# Mutating a minibinder against a TonB family protein

The target was a TonB family protein from Ponticaulis sp.

Target sequence: MRFERATGVPVRAPIVEYPHRALTRGIEGDCEVSFSIDAAGRPFGVSASCTDEIFARSSARAVEQTLFAAPVRNGVPVGQGNLVYPIQYRLED

Starting minibinder: MKFSEKELEEFRKWVEDFLKRRGIDPSKVSFEYDQFFDEKSGSYNAILVALDKDGNPITFHNVRAKKQ

Predicted complex (target, then binder):
């Protein structure tokens, strides 16, 4: 992936699933997932804020299951707070 | 690839609007982009990383599915 040098980005692209109930009801939406990462790049404190709560679990789960690039300070990996992961859910005709 | 040029432009505009709401001028941000399809879930995904002048990233994600 072209982003491997940037800290706070996924080491590998997360898979975000369109919730089935939203799909069958024709619902689109947006989410912001707030989170922190530890020195190993593992997310914690994950919270999704969405235009429709139907997307919240899928969005939080995607971030929770993702490994992120941790920042390095003085040669040592460290954690980072106040991260956000905006997610857009759209339907194609 | 399942994302059309039009769909990718709509995603980019959404990203630019997000940046503007946070006081970030999109013309001063570099963008890097990737897209993929996950056969297991049947969802189409696109990722856009916006880097400010200091190299601080925000990652944006688009999830797309066909209407039922």
């Amino acid at each position: 992936m072209r982003f491997e040098r940037a800290t706070g980005v996924p080491v590998r692209a997360p898979i975000v699933e369109y919730p089935h109930r939203a799909l069958t009801r024709g619902i689109e939406g947006d989410c912001e997932v707030s989170f922190s990462i530890d020195a190993a790049g593992r997310p914690f404190g994950v919270s999704a804020s969405c235009t429709d709560e139907i997307f919240a679990r899928s969005s939080a789960r995607a971030v929770e299951q993702t490994l992120f690039a941790a920042p390095v300070r003085n040669g040592v990996p460290v954690g980072q707070g106040n991260l956000v992961y905006p997610i857009q859910y759209r339907l194609e005709d | 690839m399942k994302f059309s040029e039009k769909e990718l432009e709509e995603f980019r505009k959404w990203v630019e609007d997000f940046l503007k709401r946070r006081g970030i001028d999109p013309s001063k941000v570099s963008f890097e982009y990737d897209q993929f399809f996950d056969e297991k879930s049947g969802s189409y995904n696109a990722i856009l990383v916006a880097l400010d002048k200091d190299g601080n990233p925000i990652t944006f994600h688009n999830v797309r599915a066909k209407k039922q």

Every structure and binding outcome described here was computed rather than measured.

## Trial 1: F36Y

F36Y was predicted to improve binding. In the binder's first strand, F36 had rested against target A13. Tyrosine kept that contact and added a hydrogen bond to the backbone of target P14, so the likely benefit was a hydroxyl that anchored an already well-placed ring. This variant became the parent, the design on which further mutations were made.

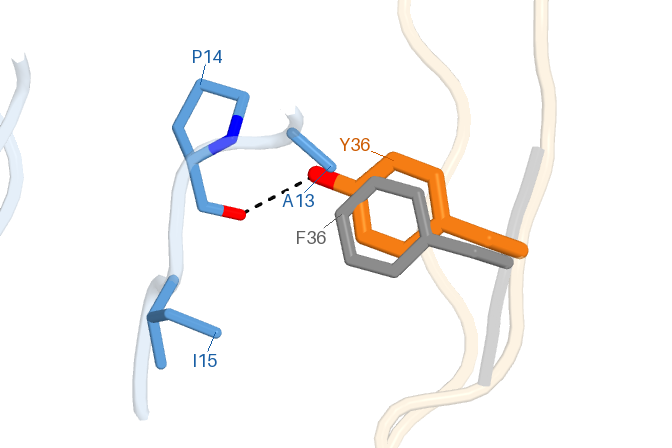
F36Y near target A13, P14 and I15, with the old side chain in gray, the new one in orange and the target in blue. These views use one predicted model apiece and draw its polar contacts as dashes; the description keeps to bonds found in a majority of the models.

## Trial 2: H61I

H61I was predicted to impair binding severely. H61, in the binder's third strand, lay against target P14, V16, Y85 and I87, and hydrogen-bonded to Y85. Isoleucine preserved the backbone pairing with target P86 and Q88 but lost P14, V16 and the hydrogen bond to Y85. A branched, nonpolar side chain apparently could not replace the flat, polar ring. H61 was retained.

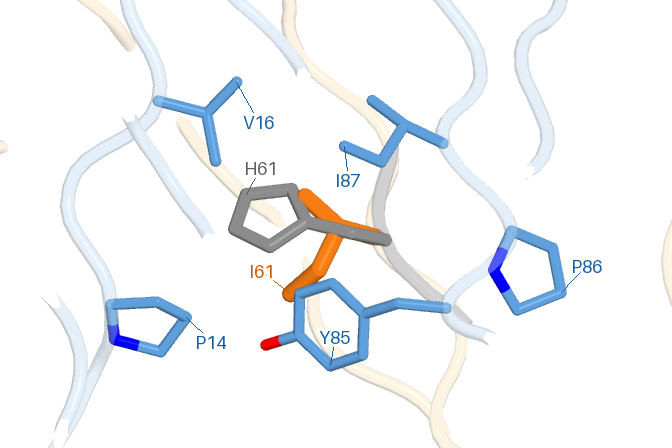
H61I with target P14, V16, Y85, P86 and I87.

## Trial 3: N45Q + V49I

Together, N45Q + V49I improved predicted binding. Both sit in the binder's second strand. In the parent, N45 only grazed target V16, whereas the longer glutamine hydrogen-bonded to its backbone and leaned against target I15. Isoleucine covered target F3 and V9, as valine had, with one more carbon. Extra reach, fuller hydrophobic packing or both may have helped, and the pair was carried forward.

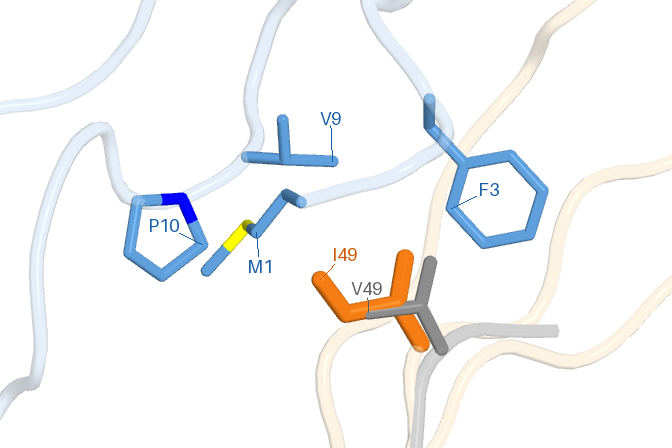
V49I with target M1, F3, V9 and P10.

## Trial 4: F60M

A large loss of predicted binding followed F60M. Both side chains touched target P86 from the third strand, and the small shifts elsewhere offered no clear explanation. Aromatic rings stack well against proline, so flexible methionine may have made a poorer version of the same contact. The parent kept F60.

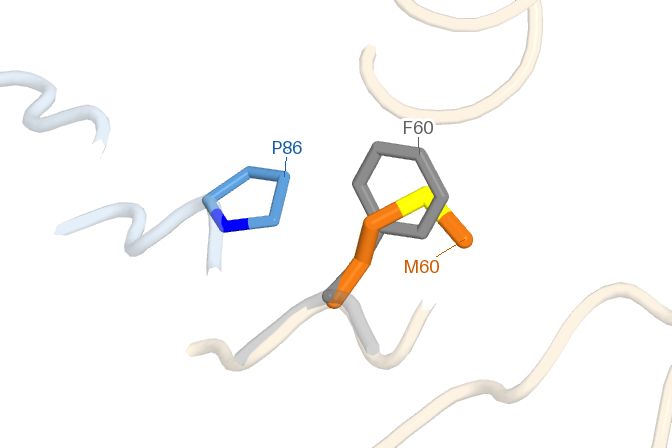
F60M beside target P86.

## Trial 5: T59M

T59M was predicted to impair binding. Methionine met target P10 and Y85 just as threonine had, while elsewhere binder E32 lost touch with target R2. The contacts left the cause unclear, though a compact, β-branched residue may better suit this third-strand position. The mutation was dropped.

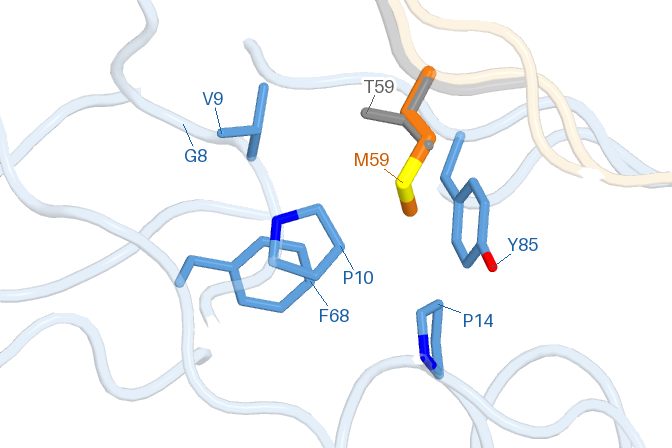
T59M among target V9, P10, P14 and Y85.

## Trial 6: E7H

With E7H, predicted binding was essentially unchanged. E7, in the binder's first helix, had only marginal contact with the like-charged target E92. Histidine removed the negative charge and settled against E92, but this peripheral contact seemed to count for little. The parent stayed as it was.

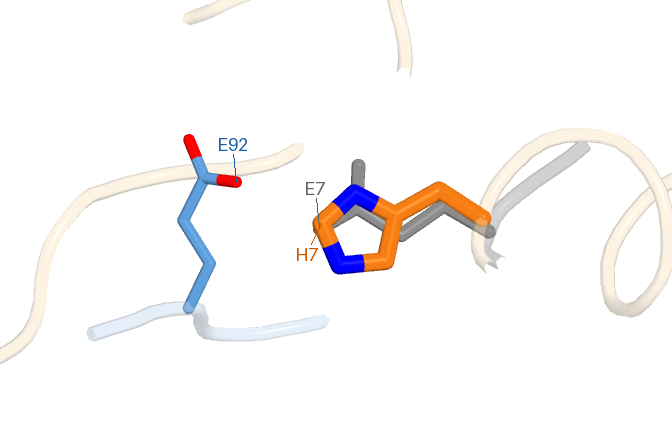
E7H beside target E92.

## Trial 7: I49K

The I49K mutation impaired predicted binding. Isoleucine had covered target F3 and V9, whereas lysine found no lasting partner. Binder E32 also lost target R2 and F3, and binder P57 lost target V9, although other residues picked up F3. A charged side chain was probably a poor match for this hydrophobic patch, and I49 remained.

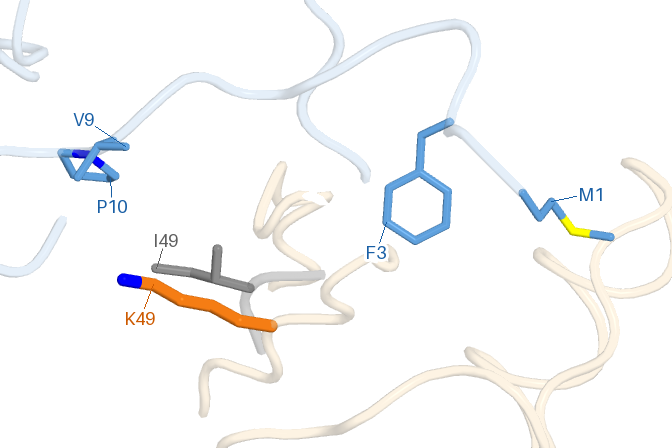
I49K with target M1, F3, V9 and P10.

## Trial 8: H61Y

H61Y was predicted to impair binding sharply. Tyrosine reached the same target residues as histidine and gained a hydrogen bond to the backbone of target P14, but lost the one to target Y85. Binder Y36 and Q45 also came away from target I15, perhaps displaced by the larger ring. Since isoleucine had likewise lost the Y85 bond, that interaction and histidine's size both looked important. H61Y was set aside.

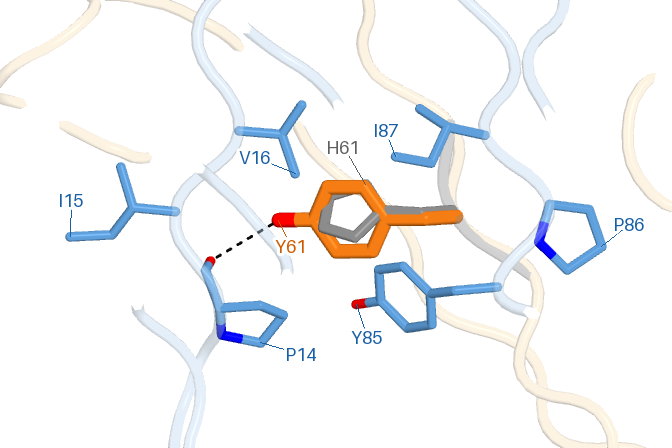
H61Y with target P14, V16, Y85 and I87.

## Trial 9: E10D

E10D made no appreciable difference to predicted binding. From the first helix, binder E10 only brushed target Q88 and R90, and the shorter aspartate brushed Q88 alone. The charge was conserved and there was apparently little contact to lose. The parent kept E10.

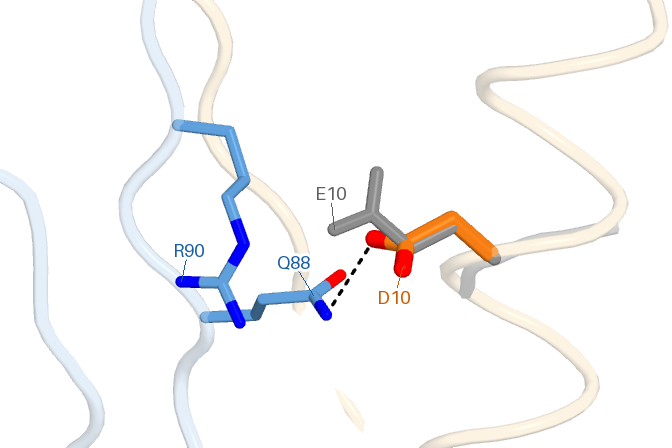
E10D near target Q88 and R90.

## Trial 10: H61I

Tried on the parent that now carried N45Q + V49I, H61I was again predicted to impair binding severely. Contacts with target P14 and V16 disappeared along with the hydrogen bond to Y85, and binder Y36 and Q45 lost target I15. As before, intact backbone pairing did not seem to compensate for the missing histidine, so H61 stayed.

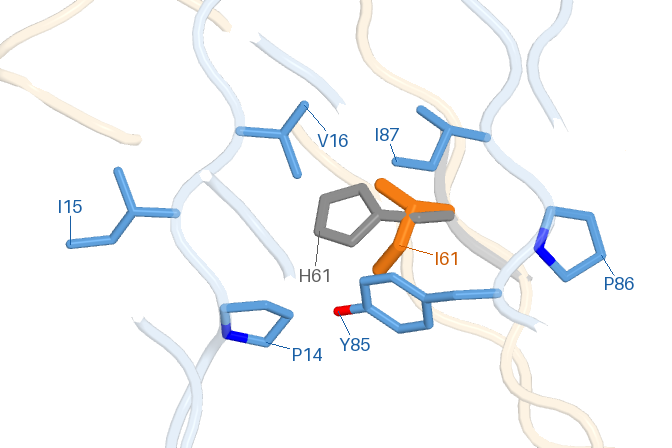
H61I with target P14, I15, V16, Y85 and I87.

## Trial 11: Y36V

Predicted binding was impaired by Y36V. In this parent, tyrosine spanned target A13, P14 and I15 and hydrogen-bonded to the P14 backbone. Valine scarcely reached I15 and gave up the rest. Taken with trial 1, this suggested that both the ring's reach and its hydroxyl were useful. Y36 was kept.

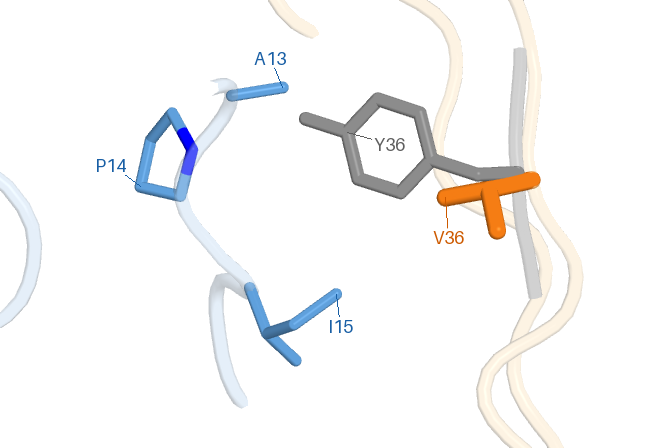
Y36V beside target A13, P14 and I15.

## Trial 12: E32K

E32K was predicted to impair binding greatly. Binder E32, in the first strand, had lain against target R2 and F3 and hydrogen-bonded to the F3 backbone. Lysine held no consistent contact with the target. Reversing the charge plausibly introduced repulsion from R2 while also removing a hydrogen-bond acceptor. The mutation was discarded.

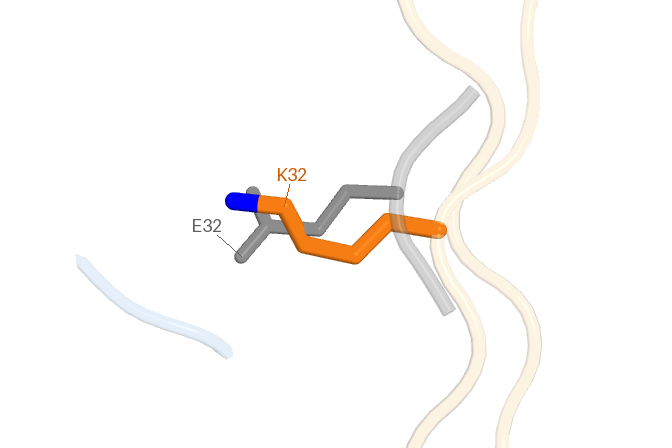
E32K with the old binder laid onto the new pose, where no target residue is close enough to be drawn.

## Trial 13: E10R + I49V

The pair E10R + I49V caused a steep fall in predicted binding. The complex could not be modelled reliably, so the new contacts were unknown. In the parent, binder E10 sat near target Q88 and R90, and I49 covered target F3 and V9. Valine at 49 had been tolerated in the starting design, which cast suspicion on placing an arginine near R90, but E10R was not tested alone. Neither mutation was kept.

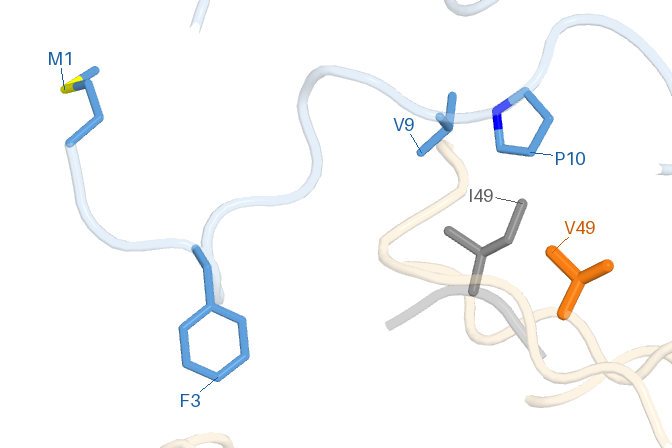
I49V with target M1, F3, V9 and P10.

## Trial 14: F60W

F60W was predicted to impair binding heavily. Phenylalanine had rested on target P86, but the tryptophan variant gave no trustworthy bound arrangement in which to examine contacts. Its double ring may have been too bulky. With methionine also faring badly, the site appeared to need phenylalanine's particular size and shape, and F60 remained.

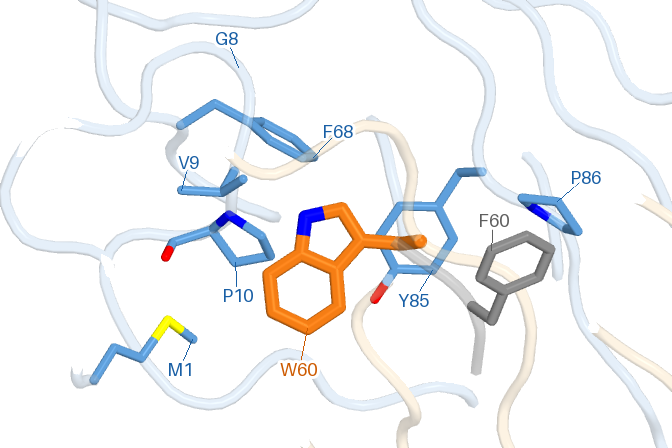
F60W laid onto the earlier design's pose, with target V9, P10, Y85 and P86.

## Trial 15: Y44R

Y44R was predicted to improve binding. Y44, in the second strand, had no persistent target contact, whereas arginine reached target E92 and formed a salt bridge. At the binder's C-terminus, K67 traded target L91 for G26, and Q68 gained a backbone hydrogen bond with target L23. The new charge pair was the likeliest source of the gain, since that backbone bond had also appeared with F60M and T59M. This variant became the parent.

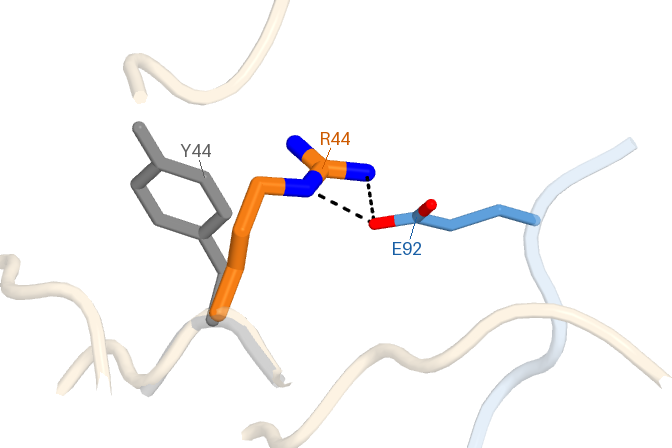
Y44R beside target E92.

## Trial 16: V63F + A65I

In combination, V63F + A65I impaired predicted binding. Both third-strand positions kept their backbone pairing with the target and their contact with target Y18. However, F63 traded target Y89 for E17, and I65 lost the contact alanine had made with target L23. Binder Y36 and D38 also lost target I15. The added bulk may have unsettled a close fit, though the two effects could not be separated. The parent was retained.

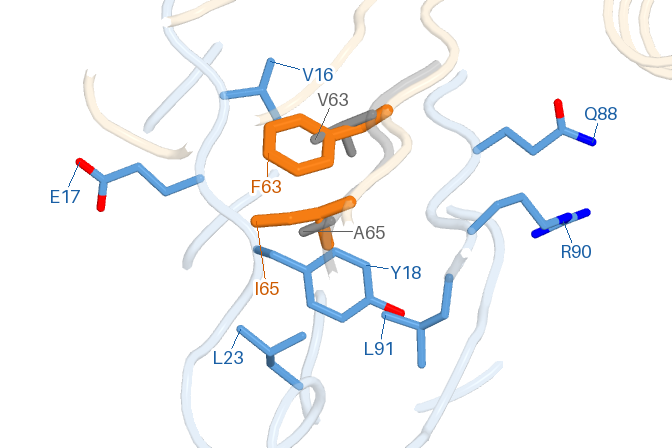
V63F + A65I with target V16, E17, Y18 and L23.

## The resulting design

The best design carried F36Y + Y44R + N45Q + V49I. It was predicted to bind far better than the starting minibinder, with a confidently modelled interface.

Final sequence: MKFSEKELEEFRKWVEDFLKRRGIDPSKVSFEYDQYFDEKSGSRQAILIALDKDGNPITFHNVRAKKQ

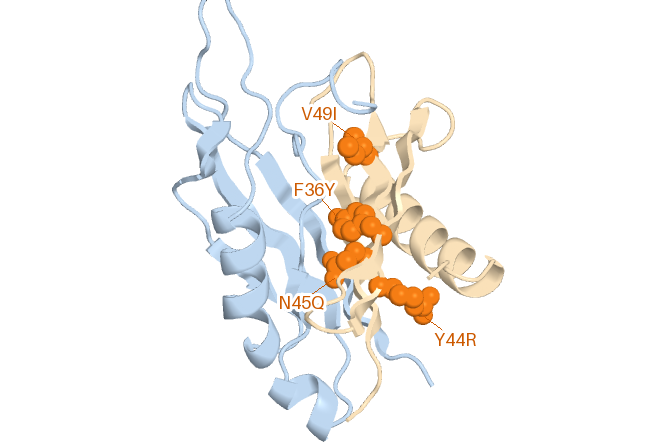
The whole final complex, with the target in pale blue, the binder in pale orange and the side chains that differ from the start as orange spheres.

## What the predictions favor

The modelled interface was built on strand pairing between binder positions 61, 63 and 65 and the target from P86 to E92. Along this binder strand, the predictions favored histidine at 61 for its packing and its hydrogen bond to target Y85, phenylalanine at 60 against target P86, threonine at 59, and the small pair V63 and A65. Binder W14, F18 and R22 added contacts from the helix, including a salt bridge from R22 to target E32, but were never varied.

Around that core, the predictions favored tyrosine at 36 to reach the target's P14 backbone, a nonpolar residue at 49 over target F3 and V9, glutamate at 32 near target R2 and F3, and arginine at 44 facing target E92. Glutamine at 45, hydrogen-bonded to the target's V16 backbone, was supported only together with V49I. The peripheral positions 7 and 10 tolerated histidine and aspartate, respectively, without predicted gain.

The predictions argued against replacing H61 or F60, enlarging 63 and 65 together, putting methionine at 59, shrinking 36, and placing lysine at 32 or 49. Arginine at 10 remained suspect, though it was never isolated.